The starting design was a 64-residue minibinder that laid two helices against a largely helical, hydrophobic surface of a DUF2867 domain-containing protein from Mycolicibacterium agri.

Target sequence: MVLVQRRPVVTTEEWDYADAFAVSIDETDTRSAKEVVLAGAAGVPWWMQLAVGLTHRFVLWLDLSNRSDPQHVLGWDVIAADHDRIQLRAAGPLVDGMLVGRRIPPSTAVLETFVAYRRPVLARMVWTAVAPVHRIVVPQLLRRAATSRADSKTPASLGNEITGGAS

Starting binder: PSEDLEEFAEFAEDILEELEEFAEAADPNDPEEQGLVAFQPPFVLLFLSIQYKIILSDTARKAQ

Backbone model:
Amino acid sequence: MVLVQRRPVVTTEEWDYADAFAVSIDETDTRSAKEVVLAGAAGVPWWMQLAVGLTHRFVLWLDLSNRSDPQHVLGWDVIAADHDRIQLRAAGPLVDGMLVGRRIPPSTAVLETFVAYRRPVLARMVWTAVAPVHRIVVPQLLRRAATSRADSKTPASLGNEITGGAS
Amino acid sequence: PSEDLEEFAEFAEDILEELEEFAEAADPNDPEEQGLVAFQPPFVLLFLSIQYKIILSDTARKAQ
Repeated sequence: MVLVQRRPVVTTEEWDYADAFAVSIDETDTRSAKEVVLAGAAGVPWWMQLAVGLTHRFVLWLDLSNRSDPQHVLGWDVIAADHDRIQLRAAGPLVDGMLVGRRIPPSTAVLETFVAYRRPVLARMVWTAVAPVHRIVVPQLLRRAATSRADSKTPASLGNEITGGAS
Repeated sequence: PSEDLEEFAEFAEDILEELEEFAEAADPNDPEEQGLVAFQPPFVLLFLSIQYKIILSDTARKAQ
């Protein structure tokens, strides 16, 4: 229903991998970029949330935080945040990863992914094996974020429906 | 209902399509890319199998 589009990435930095996905959001939606990312992450199915977490920890070997505070999102370090942008960083022995969530007025949300290989052969193998999963998960996250605005409509995702009235 | 399994099936199909696209786009003269083409399917199938078993285990637990 909600269409997510892959877009070209323009950056001045050298990354070994980059992609970007965009979704239309309601023009009346006032959520910050951080709130949009969190809503999407919570809106995907539980088994997908688990798969992502396990992949980050055990396949990508990212050094993730267990803390639940404003300086960490889904275990990633918040490097920069304002209303229209959230920049997340996580690294480990194989890769250095960056996620950038953006709100582009009037009605677009974008999630950009950047990866640098710290082990040129091994990290490329591992990331390339994960990338198909990544390229399906991110659009799902964005679709759920776009449909989950609670103050303007009934929650659409299965896990988010407080839906005595919607069932 | 098996809403998780239906949603998982769509997820799995989408991932398998991504594998085919990678294999079609890979440079046949680049040994590293050809190694990746060979490595991806076993990894993805193992990943999907683990996810499937996790979903089944949750379904069985709730049915007890």

The binder's first helix ran from the target's Trp46 and Trp47 across to Pro132, Val133 and Ile136, forming salt bridges with target Arg135 and Arg144. Its second helix came back from target Arg124, past Thr128, Ala129 and Ala51, to the same tryptophans. All structures and outcomes here came from computation, and none was measured in an experiment.

Each mutant was built on the current lead, meaning the best design up to that point, and compared with it. Mutations always refer to binder residues.

## Mutant 1: Phe8→Thr

Phe8, in the first helix, rested against the target's Trp47. With threonine there, the design was predicted to bind far worse, and no reliable bound arrangement emerged. Threonine is small, partly polar and less suited to helices, so it probably could not replace the broad ring that had covered the tryptophan. The starting design remained the current lead.

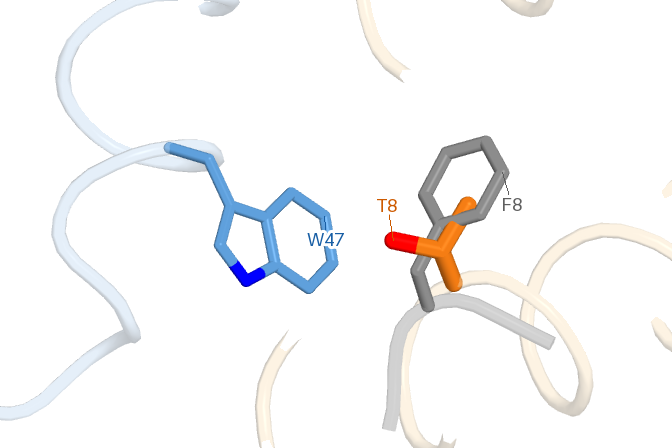
Phe8→Thr overlaid on the earlier pose beside Trp47, with the old side chain gray, the new one orange and target residues blue. Each close-up shows one of several predicted models, with close polar atoms joined by dashes; some don't hold up in repeat predictions, and the text doesn't count them.

## Mutant 2: Glu7→Asp, Phe8→Lys and Ile15→Lys

In the first helix, Glu7 formed a salt bridge with target Arg144, Phe8 lay on target Trp47, and Ile15 sat against target Val133 and Ile136. Predicted affinity decreased sharply, leaving no trustworthy model of the complex, and the mutant was dropped. Putting lysines on a hydrophobic face was a likely cause, since burying a charge is costly, but the three mutations could not be judged separately.

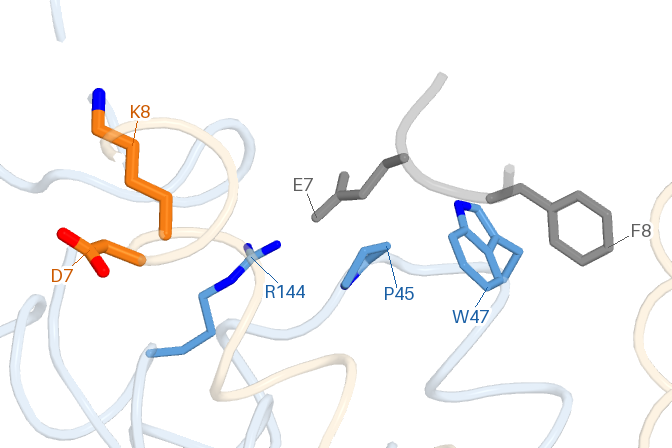
Glu7→Asp and Phe8→Lys overlaid on the earlier pose, with target Pro45, Trp47 and Arg144.

## Mutant 3: Glu7→Arg

This mutation reversed the charge of the residue paired with the target's Arg144. It was predicted to diminish binding and was not kept. The salt bridge disappeared, and the new arginine only grazed target Trp47. Either the lost pairing or repulsion between the two arginines could have been responsible, and this mutant alone could not tell them apart.

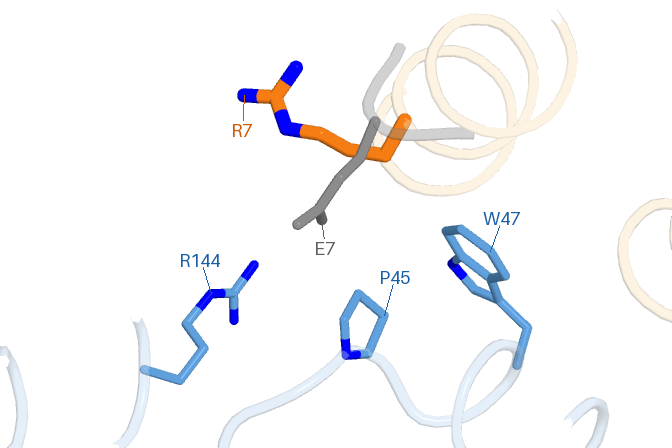
Glu7→Arg with target Pro45, Trp47 and Arg144.

## Mutant 4: Ile55→Val

Ile55, late in the second helix, leaned on the target's Trp47. The valine version came out behind in the prediction, so isoleucine stayed. Valine still reached Trp47, but being one carbon smaller it probably filled the space less snugly. A contact can survive a mutation and still lose quality.

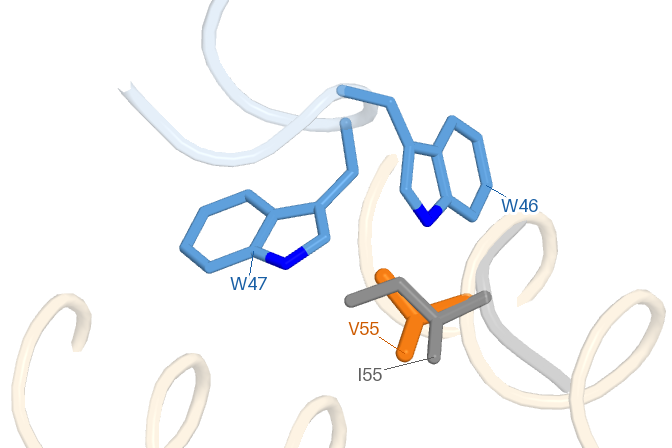
Ile55→Val with target Trp46 and Trp47.

## Mutant 5: Ile54→His

The neighboring Ile54 touched both Trp46 and Leu50 of the target. Histidine was predicted to bind worse, and the current lead stood. His54 kept the contact with Leu50 but missed Trp46, while farther away binder Leu36 lost touch with target Arg124. A flat, polar ring seemed a poorer match for this greasy spot than a branched hydrocarbon.

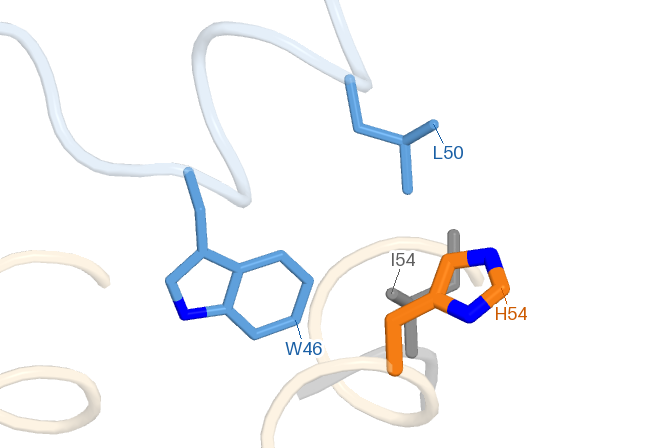
Ile54→His with target Trp46 and Leu50.

## Mutant 6: Leu46→Ser, Gln51→Leu and Ser57→Ala

All three positions lay in the second helix. The binder's Gln51 sat against the target's Ala51, whereas Leu46 and Ser57 had no consistent contact with the target. The combination was predicted to boost binding and became the current lead.

Leu51 still rested on target Ala51, and Ser46 and Ala57 made no lasting contact. Elsewhere, binder Ile15 gained target Pro132 and binder Ile55 gained target Trp46, suggesting a subtle change in seating. Leucine plausibly suited the nonpolar surroundings better than glutamine, and alanine favors a helix more than serine does. None of the three was tested alone, however, so the credit belonged to the set.

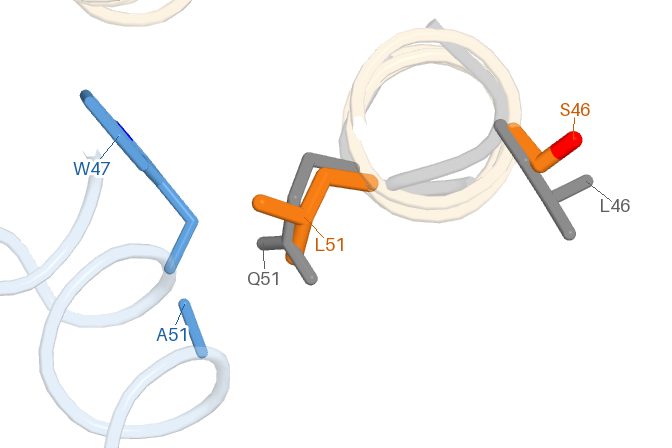
Gln51→Leu and Leu46→Ser with target Trp47 and Ala51.

## Mutant 7: Asp4→Leu

Near the start of the first helix, Asp4 made a hydrogen bond to target Trp46 and lay against target Trp47. Predicted affinity decreased with leucine, which was discarded. Leu4 only brushed the two tryptophans, and the hydrogen bond was gone. Tryptophan is mostly hydrophobic, but its ring NH can donate a hydrogen bond, so an acceptor was probably worth more here than extra grease.

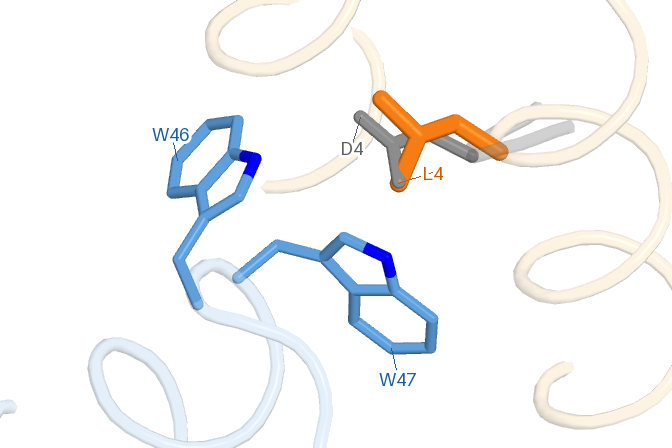
Asp4→Leu with target Trp46 and Trp47.

## Mutant 8: Glu7→Ser

Here the partner of target Arg144 was replaced by a small, neutral residue. Predicted binding was essentially unchanged, and the current lead kept its glutamate. Ser7 made no salt bridge and had only a glancing contact with target Trp47. The bridge therefore seemed dispensable, as exposed ones often are. In hindsight, the trouble with Glu7→Arg more likely came from the added positive charge or bulk.

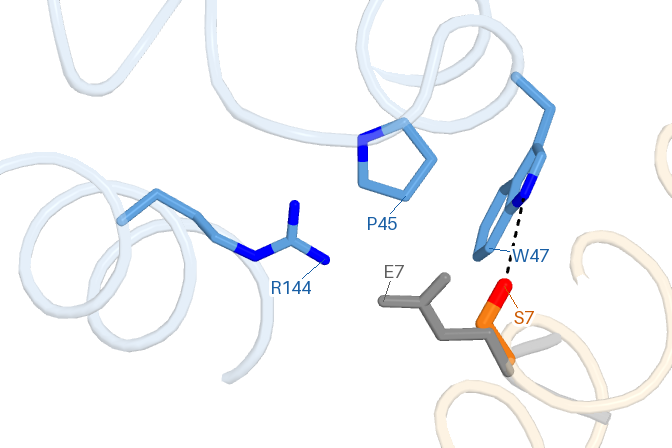
Glu7→Ser with target Pro45, Trp47 and Arg144.

## Mutant 9: Ile15→His

In the current lead, Ile15 nestled among the target's Pro132, Val133 and Ile136. The mutant came out far behind in the prediction, with no convincing placement on the target, and was set aside. Those nonpolar side chains offer histidine's nitrogens no partner, which may explain the size of the loss. This also fitted mutant 2, which had put lysine at the same position.

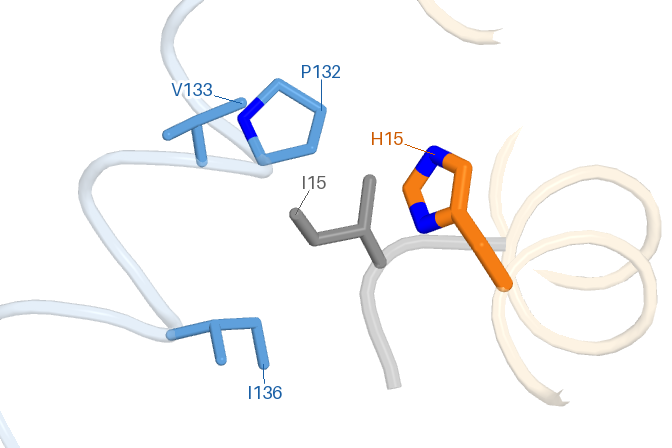
Ile15→His overlaid on the earlier pose, with target Pro132, Val133 and Ile136.

## Mutant 10: Phe43→Val, Leu51→Trp and Asp58→Phe

Along the second helix, Phe43 touched target Val59, Ala129 and Val130, Leu51 touched target Ala51, and Asp58 touched target Trp46. The mutant came out about level in the prediction and did not displace the current lead.

Trp51 spread over the target's Trp47, Leu50, Ala51 and Leu54, while Val43 kept only Ala129 and Phe58 stayed on Trp46. Meanwhile, binder Ile15, Phe39 and Phe47 lost their contacts with target Pro132, Ala129 and Ala51, respectively. Gains and losses may have canceled, with the large tryptophan taking room from its neighbors, though the individual effects were not isolated.

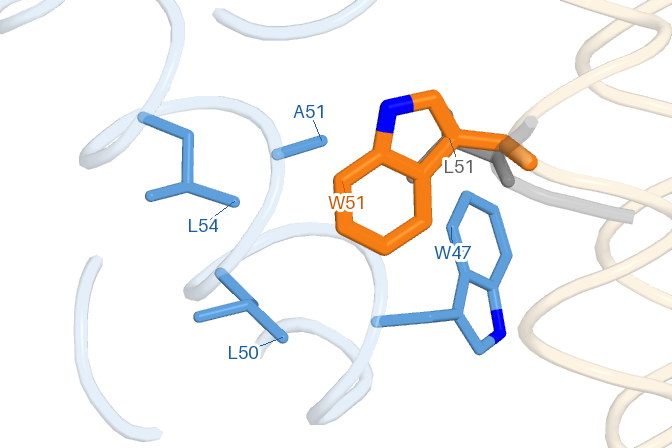
Leu51→Trp with target Trp47, Leu50, Ala51 and Leu54.

## Mutant 11: Phe11→Leu, Phe39→Gln and Ile55→Ala

Phe11 reached across the target's Trp47, Met48, Ile136 and Val137. On the second helix, Phe39 covered target Met125 and Ala129, and Ile55 met both target tryptophans. Together the mutations were predicted to diminish binding severely. No dependable complex was obtained, and none of them was carried forward. Each removed hydrophobic bulk from the interface, and even valine at position 55 had been unfavorable, but the shares of Phe11 and Phe39 in the loss remained unknown.

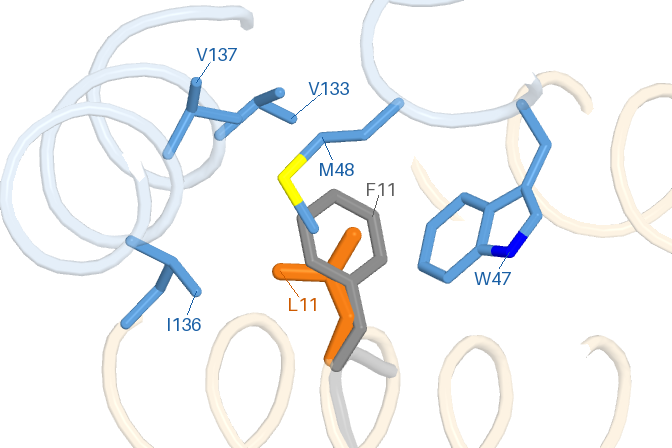
Phe11→Leu overlaid on the earlier pose, with target Trp47, Met48, Val133, Ile136 and Val137.

## Mutant 12: Phe43→Ala

This time Phe43, which contacted the target's Val59, Ala129 and Val130, was changed alone. Predicted affinity increased, and the mutant took over as the current lead.

Ala43 only skimmed target Ala129. The adjacent binder Val44 now settled against that residue, while binder Phe39 lost it. The contacts alone did not explain the gain. Possibly the phenylalanine had been too bulky, and trimming it let the helix sit more comfortably. Valine here had brought no net gain in mutant 10, but its companion mutations could have masked one.

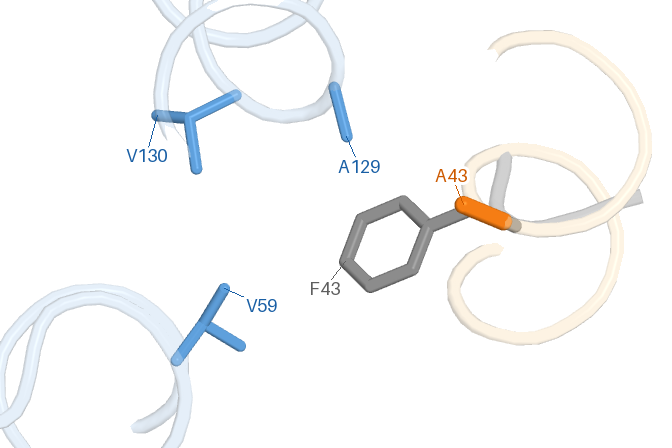
Phe43→Ala with target Val59, Ala129 and Val130.

## Mutant 13: Leu36→Glu

Early in the second helix, Leu36 lay across the target's Arg124, Met125 and Thr128. The glutamate mutant was predicted to bind worse, so leucine was retained.

Glu36 formed a salt bridge with Arg124 and still touched Thr128, but it lost Met125. Binder Glu33, which had been paired with Arg124 in the current lead, gave up that bridge. Binder Ile15 and Val44 also slipped off target Pro132 and Ala129, respectively. The mutation apparently swapped one salt bridge for another while sacrificing hydrophobic contact.

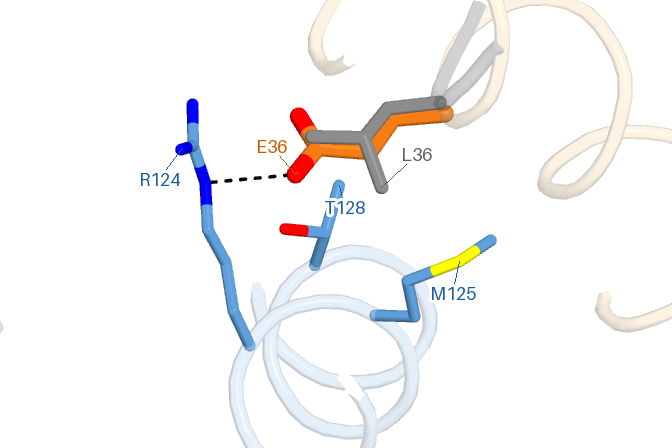
Leu36→Glu with target Arg124, Met125 and Thr128.

## Mutant 14: Glu3→Pro

Glu3, at the beginning of the first helix, had no regular contact with the target. Proline made no appreciable difference to predicted binding and was not adopted. It too stayed clear of the target, although binder Glu7 picked up a contact with target Trp47. Proline is often tolerated in a helix's first turn, where its missing backbone NH is not needed, which probably applied here.

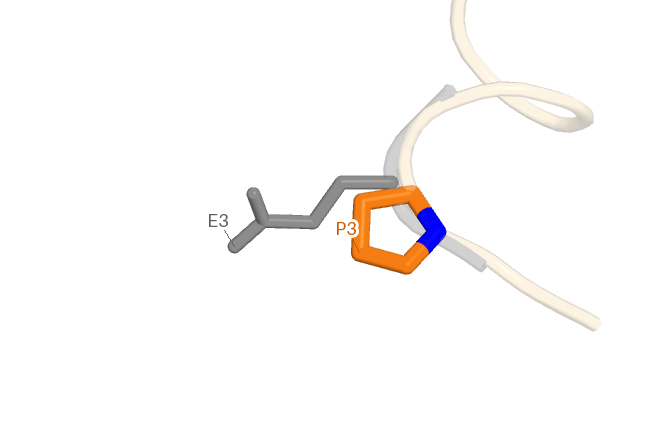
Glu3→Pro, with no target residue close enough to be drawn.

## Mutant 15: Glu33→Ala

Glu33, in the second helix, formed a salt bridge with the target's Arg124. With alanine, predicted affinity held roughly steady, and the current lead was unchanged. Ala33 had no persistent target contact, and binder Ile15 lost target Pro132. The neighboring binder Glu32 also paired with Arg124, which may have made this bridge redundant.

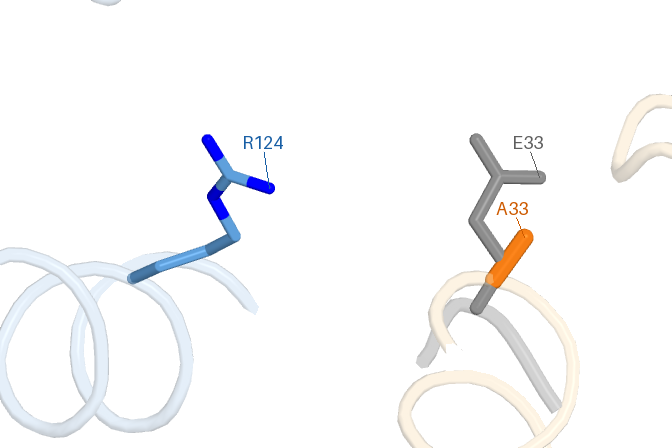
Glu33→Ala with target Arg124.

## Mutant 16: Asp58→Asn

Asp58 rested on the target's Trp46 near the end of the second helix. Asparagine was predicted to bind about equally well, so aspartate stayed. Asn58 kept the same contact with a similar shape, suggesting that the negative charge mattered little.

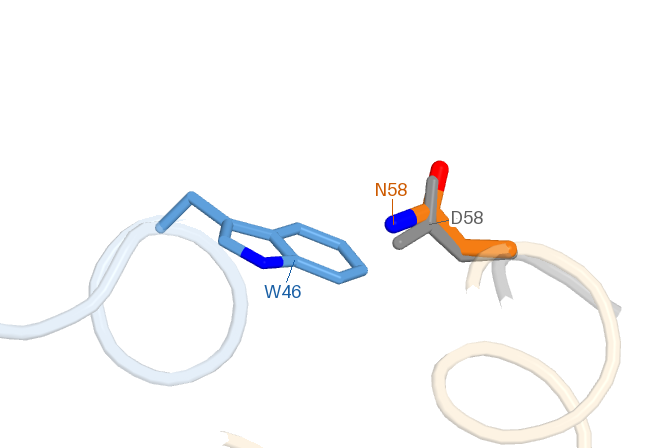
Asp58→Asn with target Trp46.

## The final design and what the target favors

The best design overall was mutant 12, carrying Phe43→Ala along with Leu46→Ser, Gln51→Leu and Ser57→Ala. It was predicted to bind far better than the starting design, and its interface was modelled with confidence.

Final binder: PSEDLEEFAEFAEDILEELEEFAEAADPNDPEEQGLVAFQPPAVLSFLSILYKIILADTARKAQ

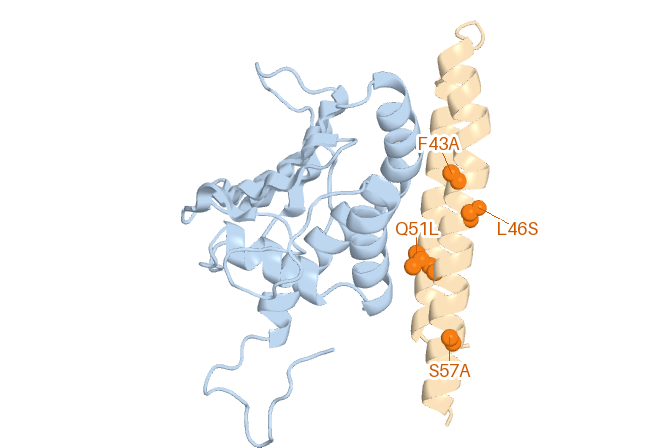
The whole final complex, with the target pale blue, the binder pale orange and the side chains that differ from the start as orange spheres.

The predictions favored well-fitted hydrophobic side chains on both helices. On the first, the clearest needs were a large nonpolar residue like Phe8 against target Trp47 and an aliphatic one like Ile15 against target Pro132, Val133 and Ile136. Binder Phe11 bridged those two patches, though it was never changed alone. On the second helix, the preferred residues were Ile54 and Ile55 by the target's tryptophans and Leu36 over target Met125. Binder position 43, facing target Ala129, did better with a small side chain, and leucine at position 51 was part of a favorable set.

Among the polar contacts tested, the one that seemed worth protecting was the hydrogen bond from binder Asp4 to target Trp46. The salt bridges from binder Glu7 and Glu33 were each expendable, as was the charge on Asp58. The predictions argued against putting polar or charged residues on the hydrophobic patches, shortening Ile55, placing an arginine near target Arg144, and giving up good nonpolar contact for a salt bridge.